The target is a signal transducing protein from Anaerotignum, possibly a single domain of it.

Target sequence: MVRMTKCITVSTAAEKERILNLLVENNIPYRVKMDNVNQSMTFSGFGGVNSVKISYTFYVKKDQVDEALFLIRGGTLS

Starting nanobody, numbered sequentially along the chain, as is the target: QVQLQESGGGLVQAGGSLRLSCAASGSISYIGVMGWYRQAPGKEREFVATIFSNGRAYYADSVKGRFTISRDNAKNTVYLQMNSLKPEDTAVYYCAVEDRPSPYSPSYTYYWGQGTQVTVSS

Backbone model:
Amino acid sequence: MVRMTKCITVSTAAEKERILNLLVENNIPYRVKMDNVNQSMTFSGFGGVNSVKISYTFYVKKDQVDEALFLIRGGTLS
Amino acid sequence: QVQLQESGGGLVQAGGSLRLSCAASGSISYIGVMGWYRQAPGKEREFVATIFSNGRAYYADSVKGRFTISRDNAKNTVYLQMNSLKPEDTAVYYCAVEDRPSPYSPSYTYYWGQGTQVTVSS
Repeated sequence: MVRMTKCITVSTAAEKERILNLLVENNIPYRVKMDNVNQSMTFSGFGGVNSVKISYTFYVKKDQVDEALFLIRGGTLS
Repeated sequence: QVQLQESGGGLVQAGGSLRLSCAASGSISYIGVMGWYRQAPGKEREFVATIFSNGRAYYADSVKGRFTISRDNAKNTVYLQMNSLKPEDTAVYYCAVEDRPSPYSPSYTYYWGQGTQVTVSS
């Protein structure tokens, strides 16, 4: 069983795709989990807006967290 | 805060070798990425090599096969072995390290050394 730990959570599909491509290009094994962060909200009374927000959480091996975060932050590799 | 002490620079003839060292000290939480960069007169600072805590390393194309980065995690020290040096390698070499509150933190502070001169004569 491969131990993986939370690396980063982003809230746009564009950022999810960017990170996914970076991890693939650099041969970093990953898992991504998609969550609906607003699915339990109930709007009753005044002022509520029902919006769905999706989060994407990337998991990588513990010994690659620093590498993954460096790449995600735009760290310079040749 | 984190202090970086570089050493090992100097004057060497083309084809020669040098070994750079950079030790991190002070208020260190978790050292993640360590690396070497260089800046020649009139040019922008450029990437040379980076090494991660698991030992994976990346190199600029111009130095592949000639330079080797390594680290000693117990000493918070990064090394750059430079072989087959060319006049084009002449530059001030800077070490840089990433200090993070924890191994998993997205927050970090990036520290730079003051640089060490490497001069390669033909």

All structures and binding effects described here are computational predictions, with no experimental measurement behind them.

The first step makes two replacements in the binder, R56P in CDR2 and P106D in CDR3. The R56P/P106D variant looks, in the prediction, like a worse binder than the reference, which here is the starting design. Neither molecule can be placed reliably on the target, so contacts cannot explain the loss. Proline restricts the backbone, and moving it into one loop and out of another may alter both, but the two effects cannot be separated. The starting design remains the reference.

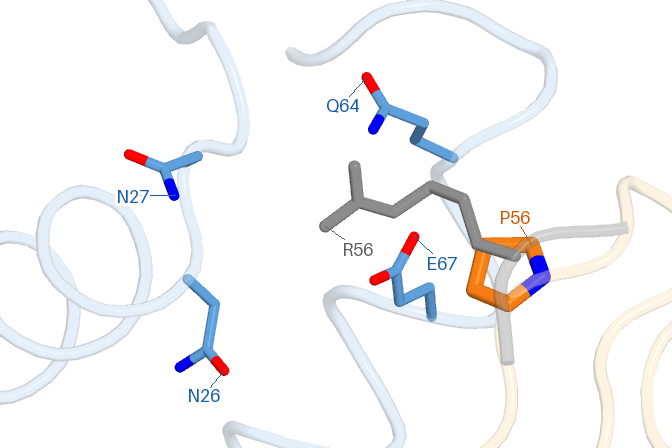
R56P near target residues N26, N27, Q64 and E67, with the old side chain in gray, the new one in orange and the target's residues in blue. Here and below, any dashes link polar atoms that lie close in one sampled model; the discussion ignores those that don't recur across predictions.

Following Y58H, in CDR2, the target is expected to be bound about as well as by the reference. Histidine is a smaller ring that can still form hydrogen bonds. The binding geometry is uncertain with either residue, and the replacement is not kept.

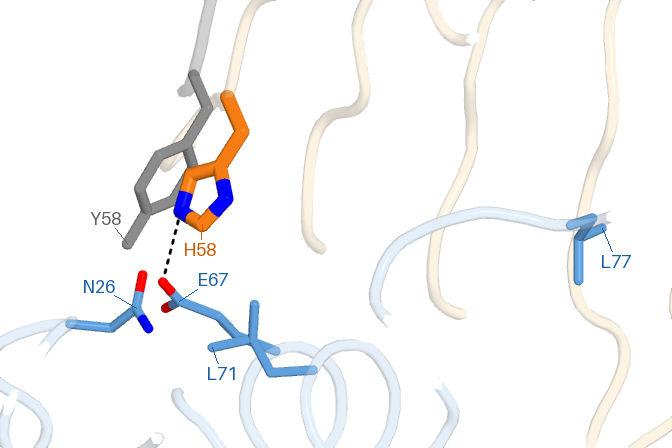
Y58H with target residues N26, E67, L71 and L77.

For the F52W variant, also altered in CDR2, computed binding to the target shows a loss relative to the reference. Tryptophan preserves aromatic character but needs more room than phenylalanine. Bulk may be the difficulty, although there is no dependable model of the complex in which to check this. F52 stays.

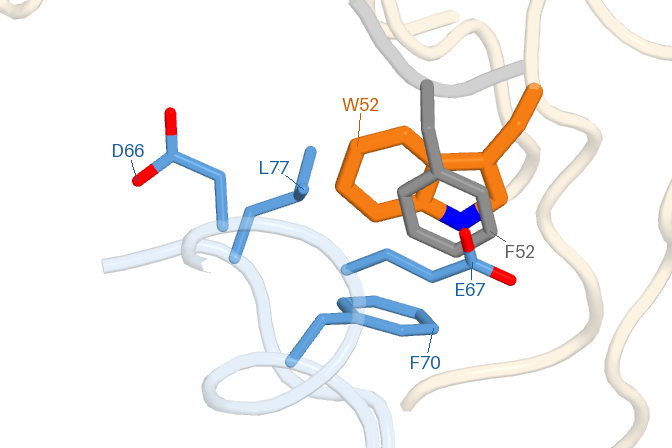
F52W with target residues D66, E67, F70 and L77.

The Y108F variant is predicted to leave this binder about as able to bind the target as the reference. The replacement removes only a hydroxyl from a CDR3 ring. With the orientation on the target still unresolved, parity says little about what that hydroxyl could do, and tyrosine is retained.

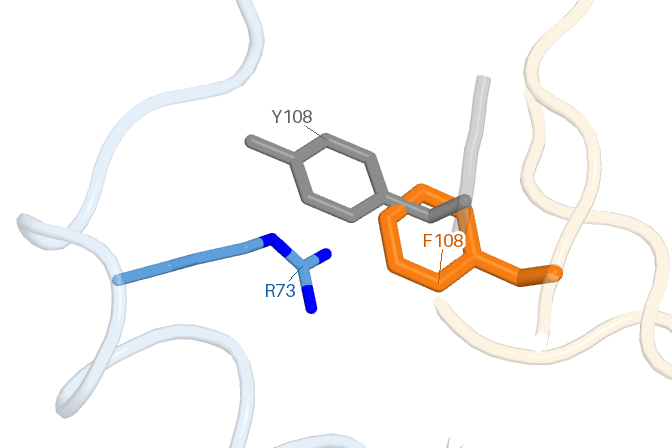
Y108F with target residue R73.

Modelled binding to the target, given S107R, stays roughly level with the reference. A small polar side chain in CDR3 becomes a long, positively charged one, yet no trustworthy contact can be assigned to either. The reference is unchanged.

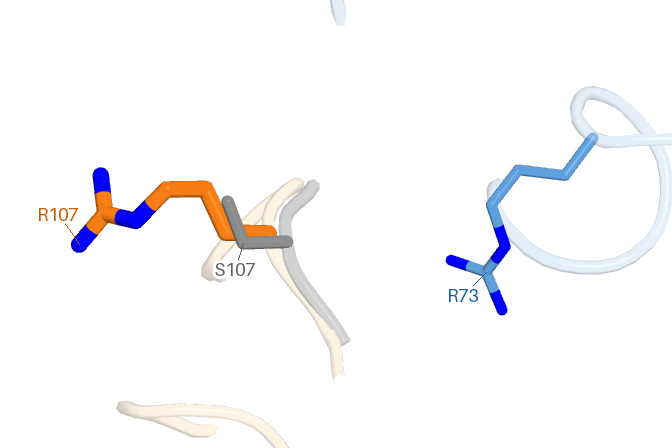
S107R with target residue R73.

Consider P106E, in CDR3. Relative to the reference, the predicted affinity is neither appreciably raised nor lowered. Whereas the proline has no well-defined position against the target, the glutamate rests against target I8. That contact brings no evident advantage, and the replacement is set aside.

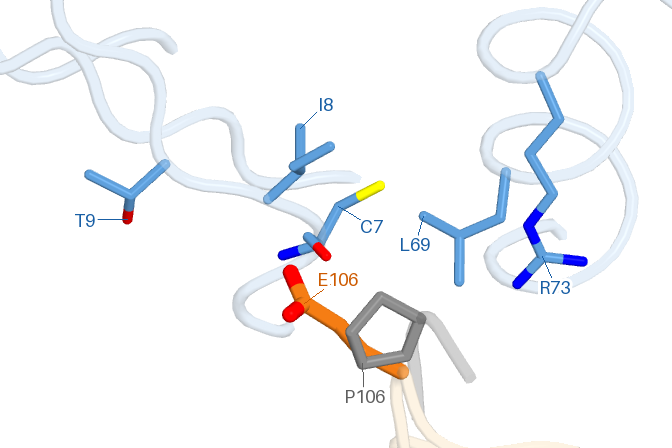
P106E with target residues C7, I8, T9, L69 and R73.

The Y110D variant, altered further along CDR3, looks in the model like a far better binder than the reference. The tyrosine design has no settled placement, but D110 takes up a definite site. It forms a salt bridge with R73 on a target helix, lies against L77 and hydrogen-bonds to the backbone of S78, both in the target's terminal loop. A short carboxylate seems well suited to this junction, where it can pair with a positive charge and accept a hydrogen bond from the adjacent chain. Y110D is carried forward in the new reference.

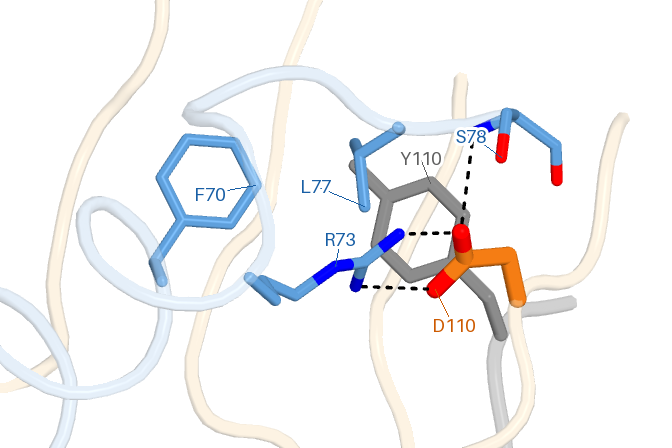
Y110D with target residues F70, R73, L77 and S78.

Following Y104T, in CDR3, the target is predicted to be bound better than by the reference. The tyrosine touches target T5 and V65, while the threonine keeps only V65. Elsewhere, binder Y58 no longer leans against target E67. The contacts therefore shrink and do not account for the gain, although a compact side chain may be easier to accommodate here. Y104T joins Y110D in the reference.

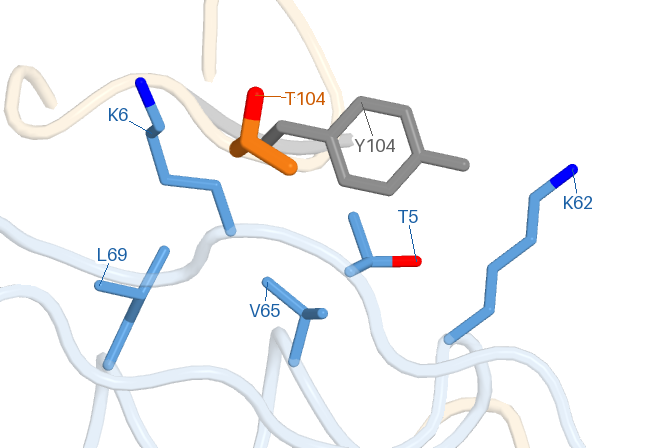
Y104T with target residues T5, K6, K62, V65 and L69.

The next step examines T104Y/D110R, and the computed result is a large loss of binding relative to the reference. The restored Y104 reaches target T5 and K62 as well as V65. R110, however, only grazes F70, and the aspartate's links to R73, L77 and S78 are gone. The binder shifts on the target: its Y30 gains a hydrogen bond and side-chain contact with D66, and its F47 meets T76, but framework residue Y37 loses its hold on T76 and L77.

Placing a positive charge beside target R73 is a plausible cause. However, the step also undoes a favorable replacement at 104, so the loss cannot be assigned to D110R alone. Neither replacement is kept.

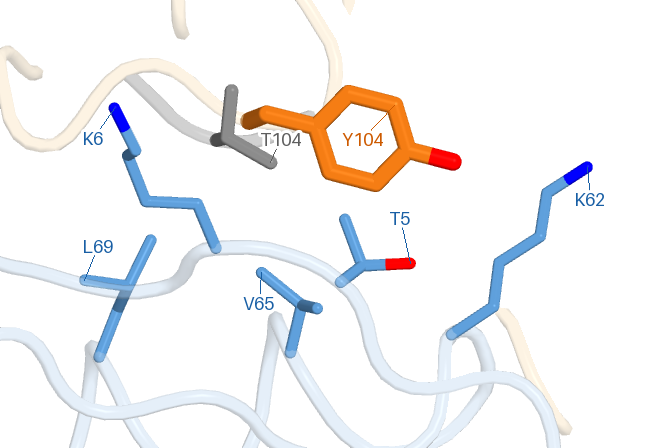
T104Y with target residues T5, K6, K62, V65 and L69.

The V33Y variant is predicted to leave this binder much less able to bind the target than the reference. V33, in CDR1, sits against the hydrophobic target residues F70 and L77, whereas tyrosine touches only F70. Binder Y37 also loses its hydrogen bonds to T76 and the L77 backbone, along with its nonpolar contact with L77. The likely reading is that valine leaves room for the target's terminal loop and the larger ring crowds it out. Valine is retained.

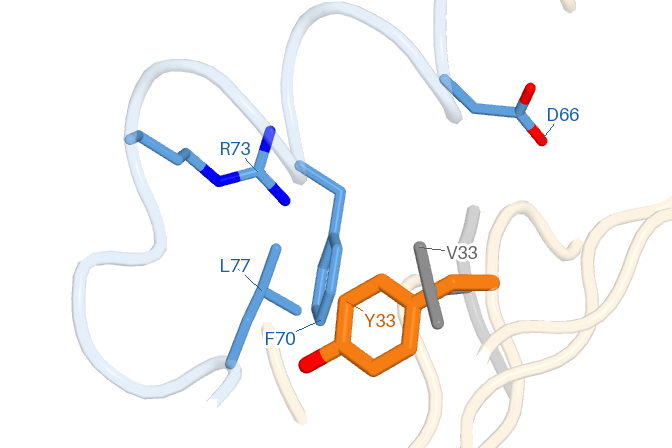
V33Y with target residues D66, F70, R73 and L77.

Modelled binding, given A96D, drops sharply from that of the reference. A96, at the base of CDR3, contacts target L77, while the aspartate finds no lasting partner. The binder moves, bringing its Y30 to D66 and its F47 to S78, and Y37 again parts from T76 and L77. A carboxylate is costly to bury beside a leucine, and it is also larger than the methyl group it replaces, so both charge and size may count against it. The reference keeps A96.

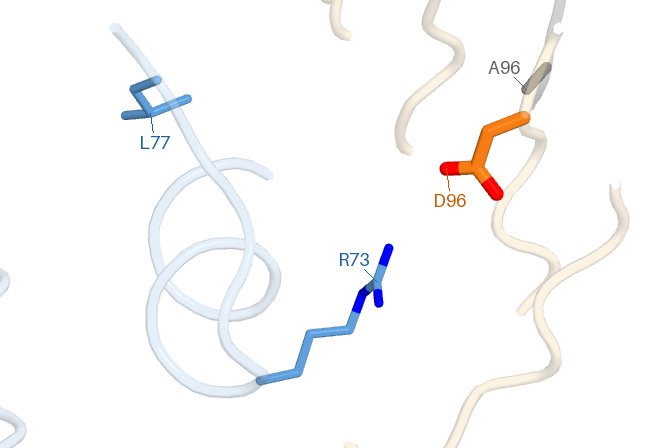
A96D with target residues R73 and L77.

Consider F52H/A96W. Relative to the reference, the predicted affinity is greatly lowered. In the reference, F52 lies across D66, E67 and F70 on the target helix and A96 meets L77, but the variant can no longer be positioned with confidence. Histidine offers a smaller, more polar face than phenylalanine, and tryptophan demands far more space than alanine. Either could be responsible, and neither is adopted. Taken with the earlier variants, the result is consistent with a close fit at both positions.

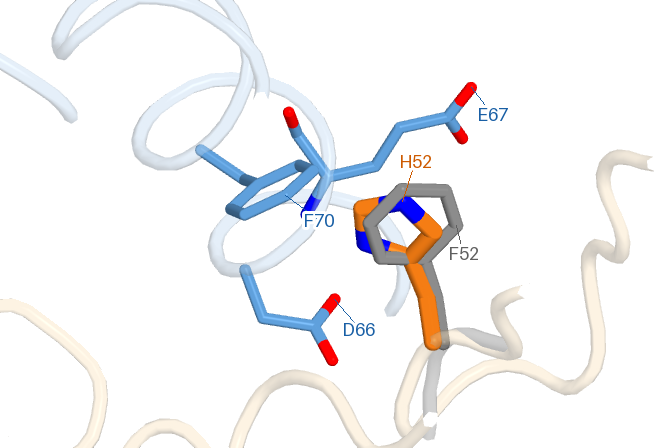
F52H, with the variant laid onto the earlier design's pose, beside target residues D66, E67 and F70.

The S53R/Y58K variant, with both replacements in CDR2, looks in the prediction like a better binder than the reference. S53 hydrogen-bonds to target D66 through both backbone and side chain, whereas R53 only brushes it. At 58, the tyrosine's hydrogen bond to target E67 gives way to a lysine salt bridge with E67 and a hydrogen bond to N26. Target D66 finds other partners, a salt bridge from binder R100 and a hydrogen bond and close contact from Y30. Binder N54 stops resting against D63, and T104 leaves V65.

Added positive charge plausibly suits this acidic stretch of the target. The lysine makes the more visible contribution, but neither replacement is tested alone, so the gain belongs to the pair. Both enter the reference.

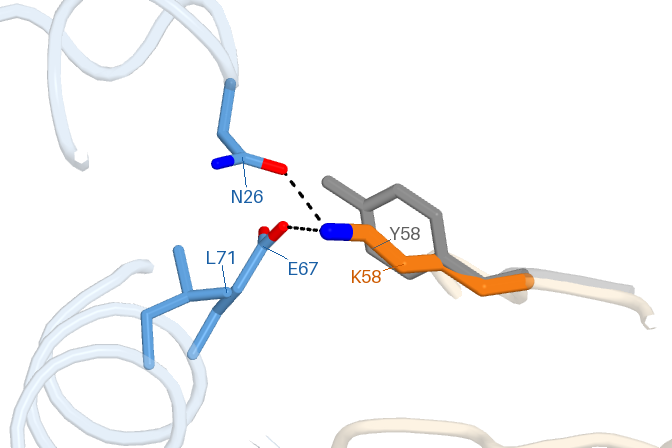
Y58K with target residues N26, E67 and L71.

Following D110Y, the target is expected to be bound far worse than by the reference. Tyrosine still touches target L77, but the salt bridge to R73 and the hydrogen bond to the S78 backbone disappear. The disturbance spreads within the interface: binder Y37 loses its hydrogen bond to T76, A96 leaves L77, and W112 loses its hydrogen bond to the S78 backbone. A new contact between binder F47 and T76 does not compensate. This reversal isolates position 110 and suggests that the aspartate helps hold the terminal loop in place for its neighbors. D110 stays.

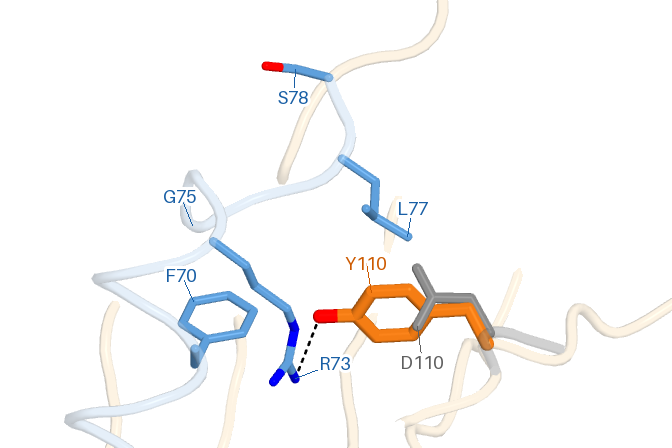
D110Y with target residues F70, R73, G75, L77 and S78.

For R53Q/Y108L, computed binding to the target shows a large loss relative to the reference. The immediate contacts hardly change, since Q53 skims target D66 as arginine does, and L108 lies against R73 as tyrosine does. Binder Y37 trades its hydrogen bond to T76 for simple contact. These differences do not readily explain so large an effect. Losing a positive charge near D66 could matter, as could losing an aromatic face beside R73, which the earlier phenylalanine variant preserved. The two cannot be told apart, and both replacements are dropped.

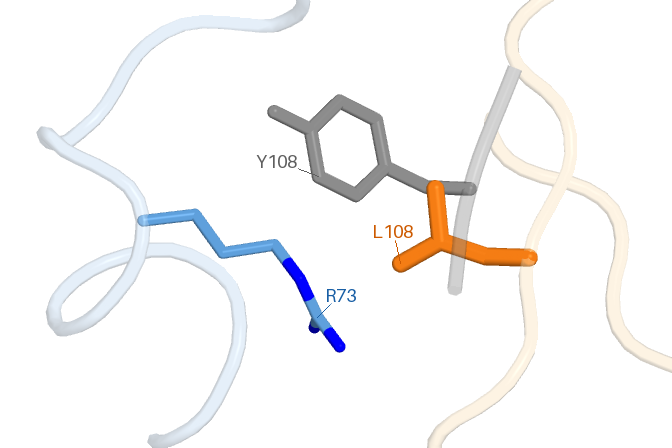
Y108L with target residue R73.

The E98M variant is predicted to leave this binder less able to bind the target than the reference. E98, in CDR3, forms a salt bridge with target R73. Methionine has a similar reach and still contacts the arginine, but carries no charge. The position therefore appears to need the carboxylate, even with D110 also engaging R73, and glutamate is retained.

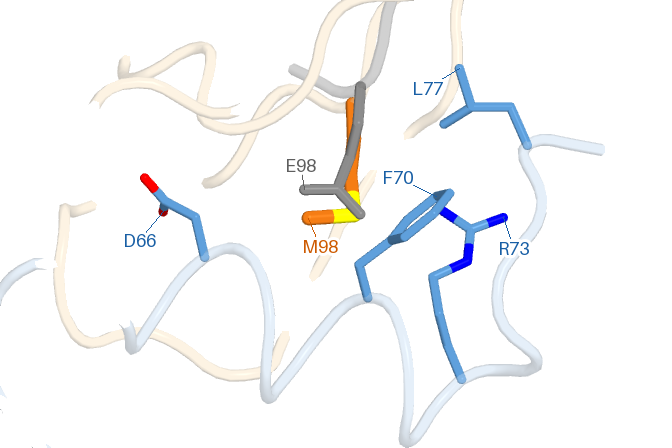
E98M with target residues D66, F70, R73 and L77.

The best design overall is thus the last reference, S53R/Y58K/Y104T/Y110D. It is predicted to bind far better than the starting nanobody, and its interface is modelled with confidence.

Final sequence: QVQLQESGGGLVQAGGSLRLSCAASGSISYIGVMGWYRQAPGKEREFVATIFRNGRAKYADSVKGRFTISRDNAKNTVYLQMNSLKPEDTAVYYCAVEDRPSPTSPSYTDYWGQGTQVTVSS

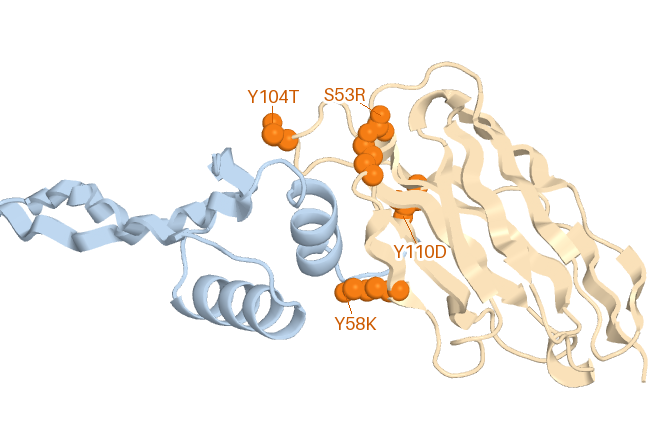
The whole final complex, with the target in pale blue, the binder in pale orange and the side chains that differ from the start as orange spheres.

The predictions favor a binder that matches the charges along the target helix from D66 to R73 and holds the terminal loop beyond it. Target R73 calls for acidic partners, above all aspartate at binder position 110, supported by glutamate at 98, with Y108 lying alongside. The acidic end of the helix calls for basic and hydrogen-bonding groups. Binder R56 and K58 pair with E67, K58 also reaches N26, R100 and Y30 engage D66, and N54 bonds to the backbone of D63. R53 is favored in combination with K58, though it makes little direct contact.

Around target F70 and L77, the models prefer closely fitting nonpolar residues: phenylalanine at binder position 52, valine at 33 and alanine at 96. Threonine is preferred to tyrosine at 104. The framework also takes part, with Y37 bonding to target T76 and the L77 backbone, and W112 covering L77 and bonding to the S78 backbone. Loss of the bond between Y37 and T76 repeatedly accompanies large predicted losses. The changes to avoid are those that remove an acid from beside R73, add bulk at 33 or 52, put charge or bulk at 96, or otherwise loosen the target's terminal loop.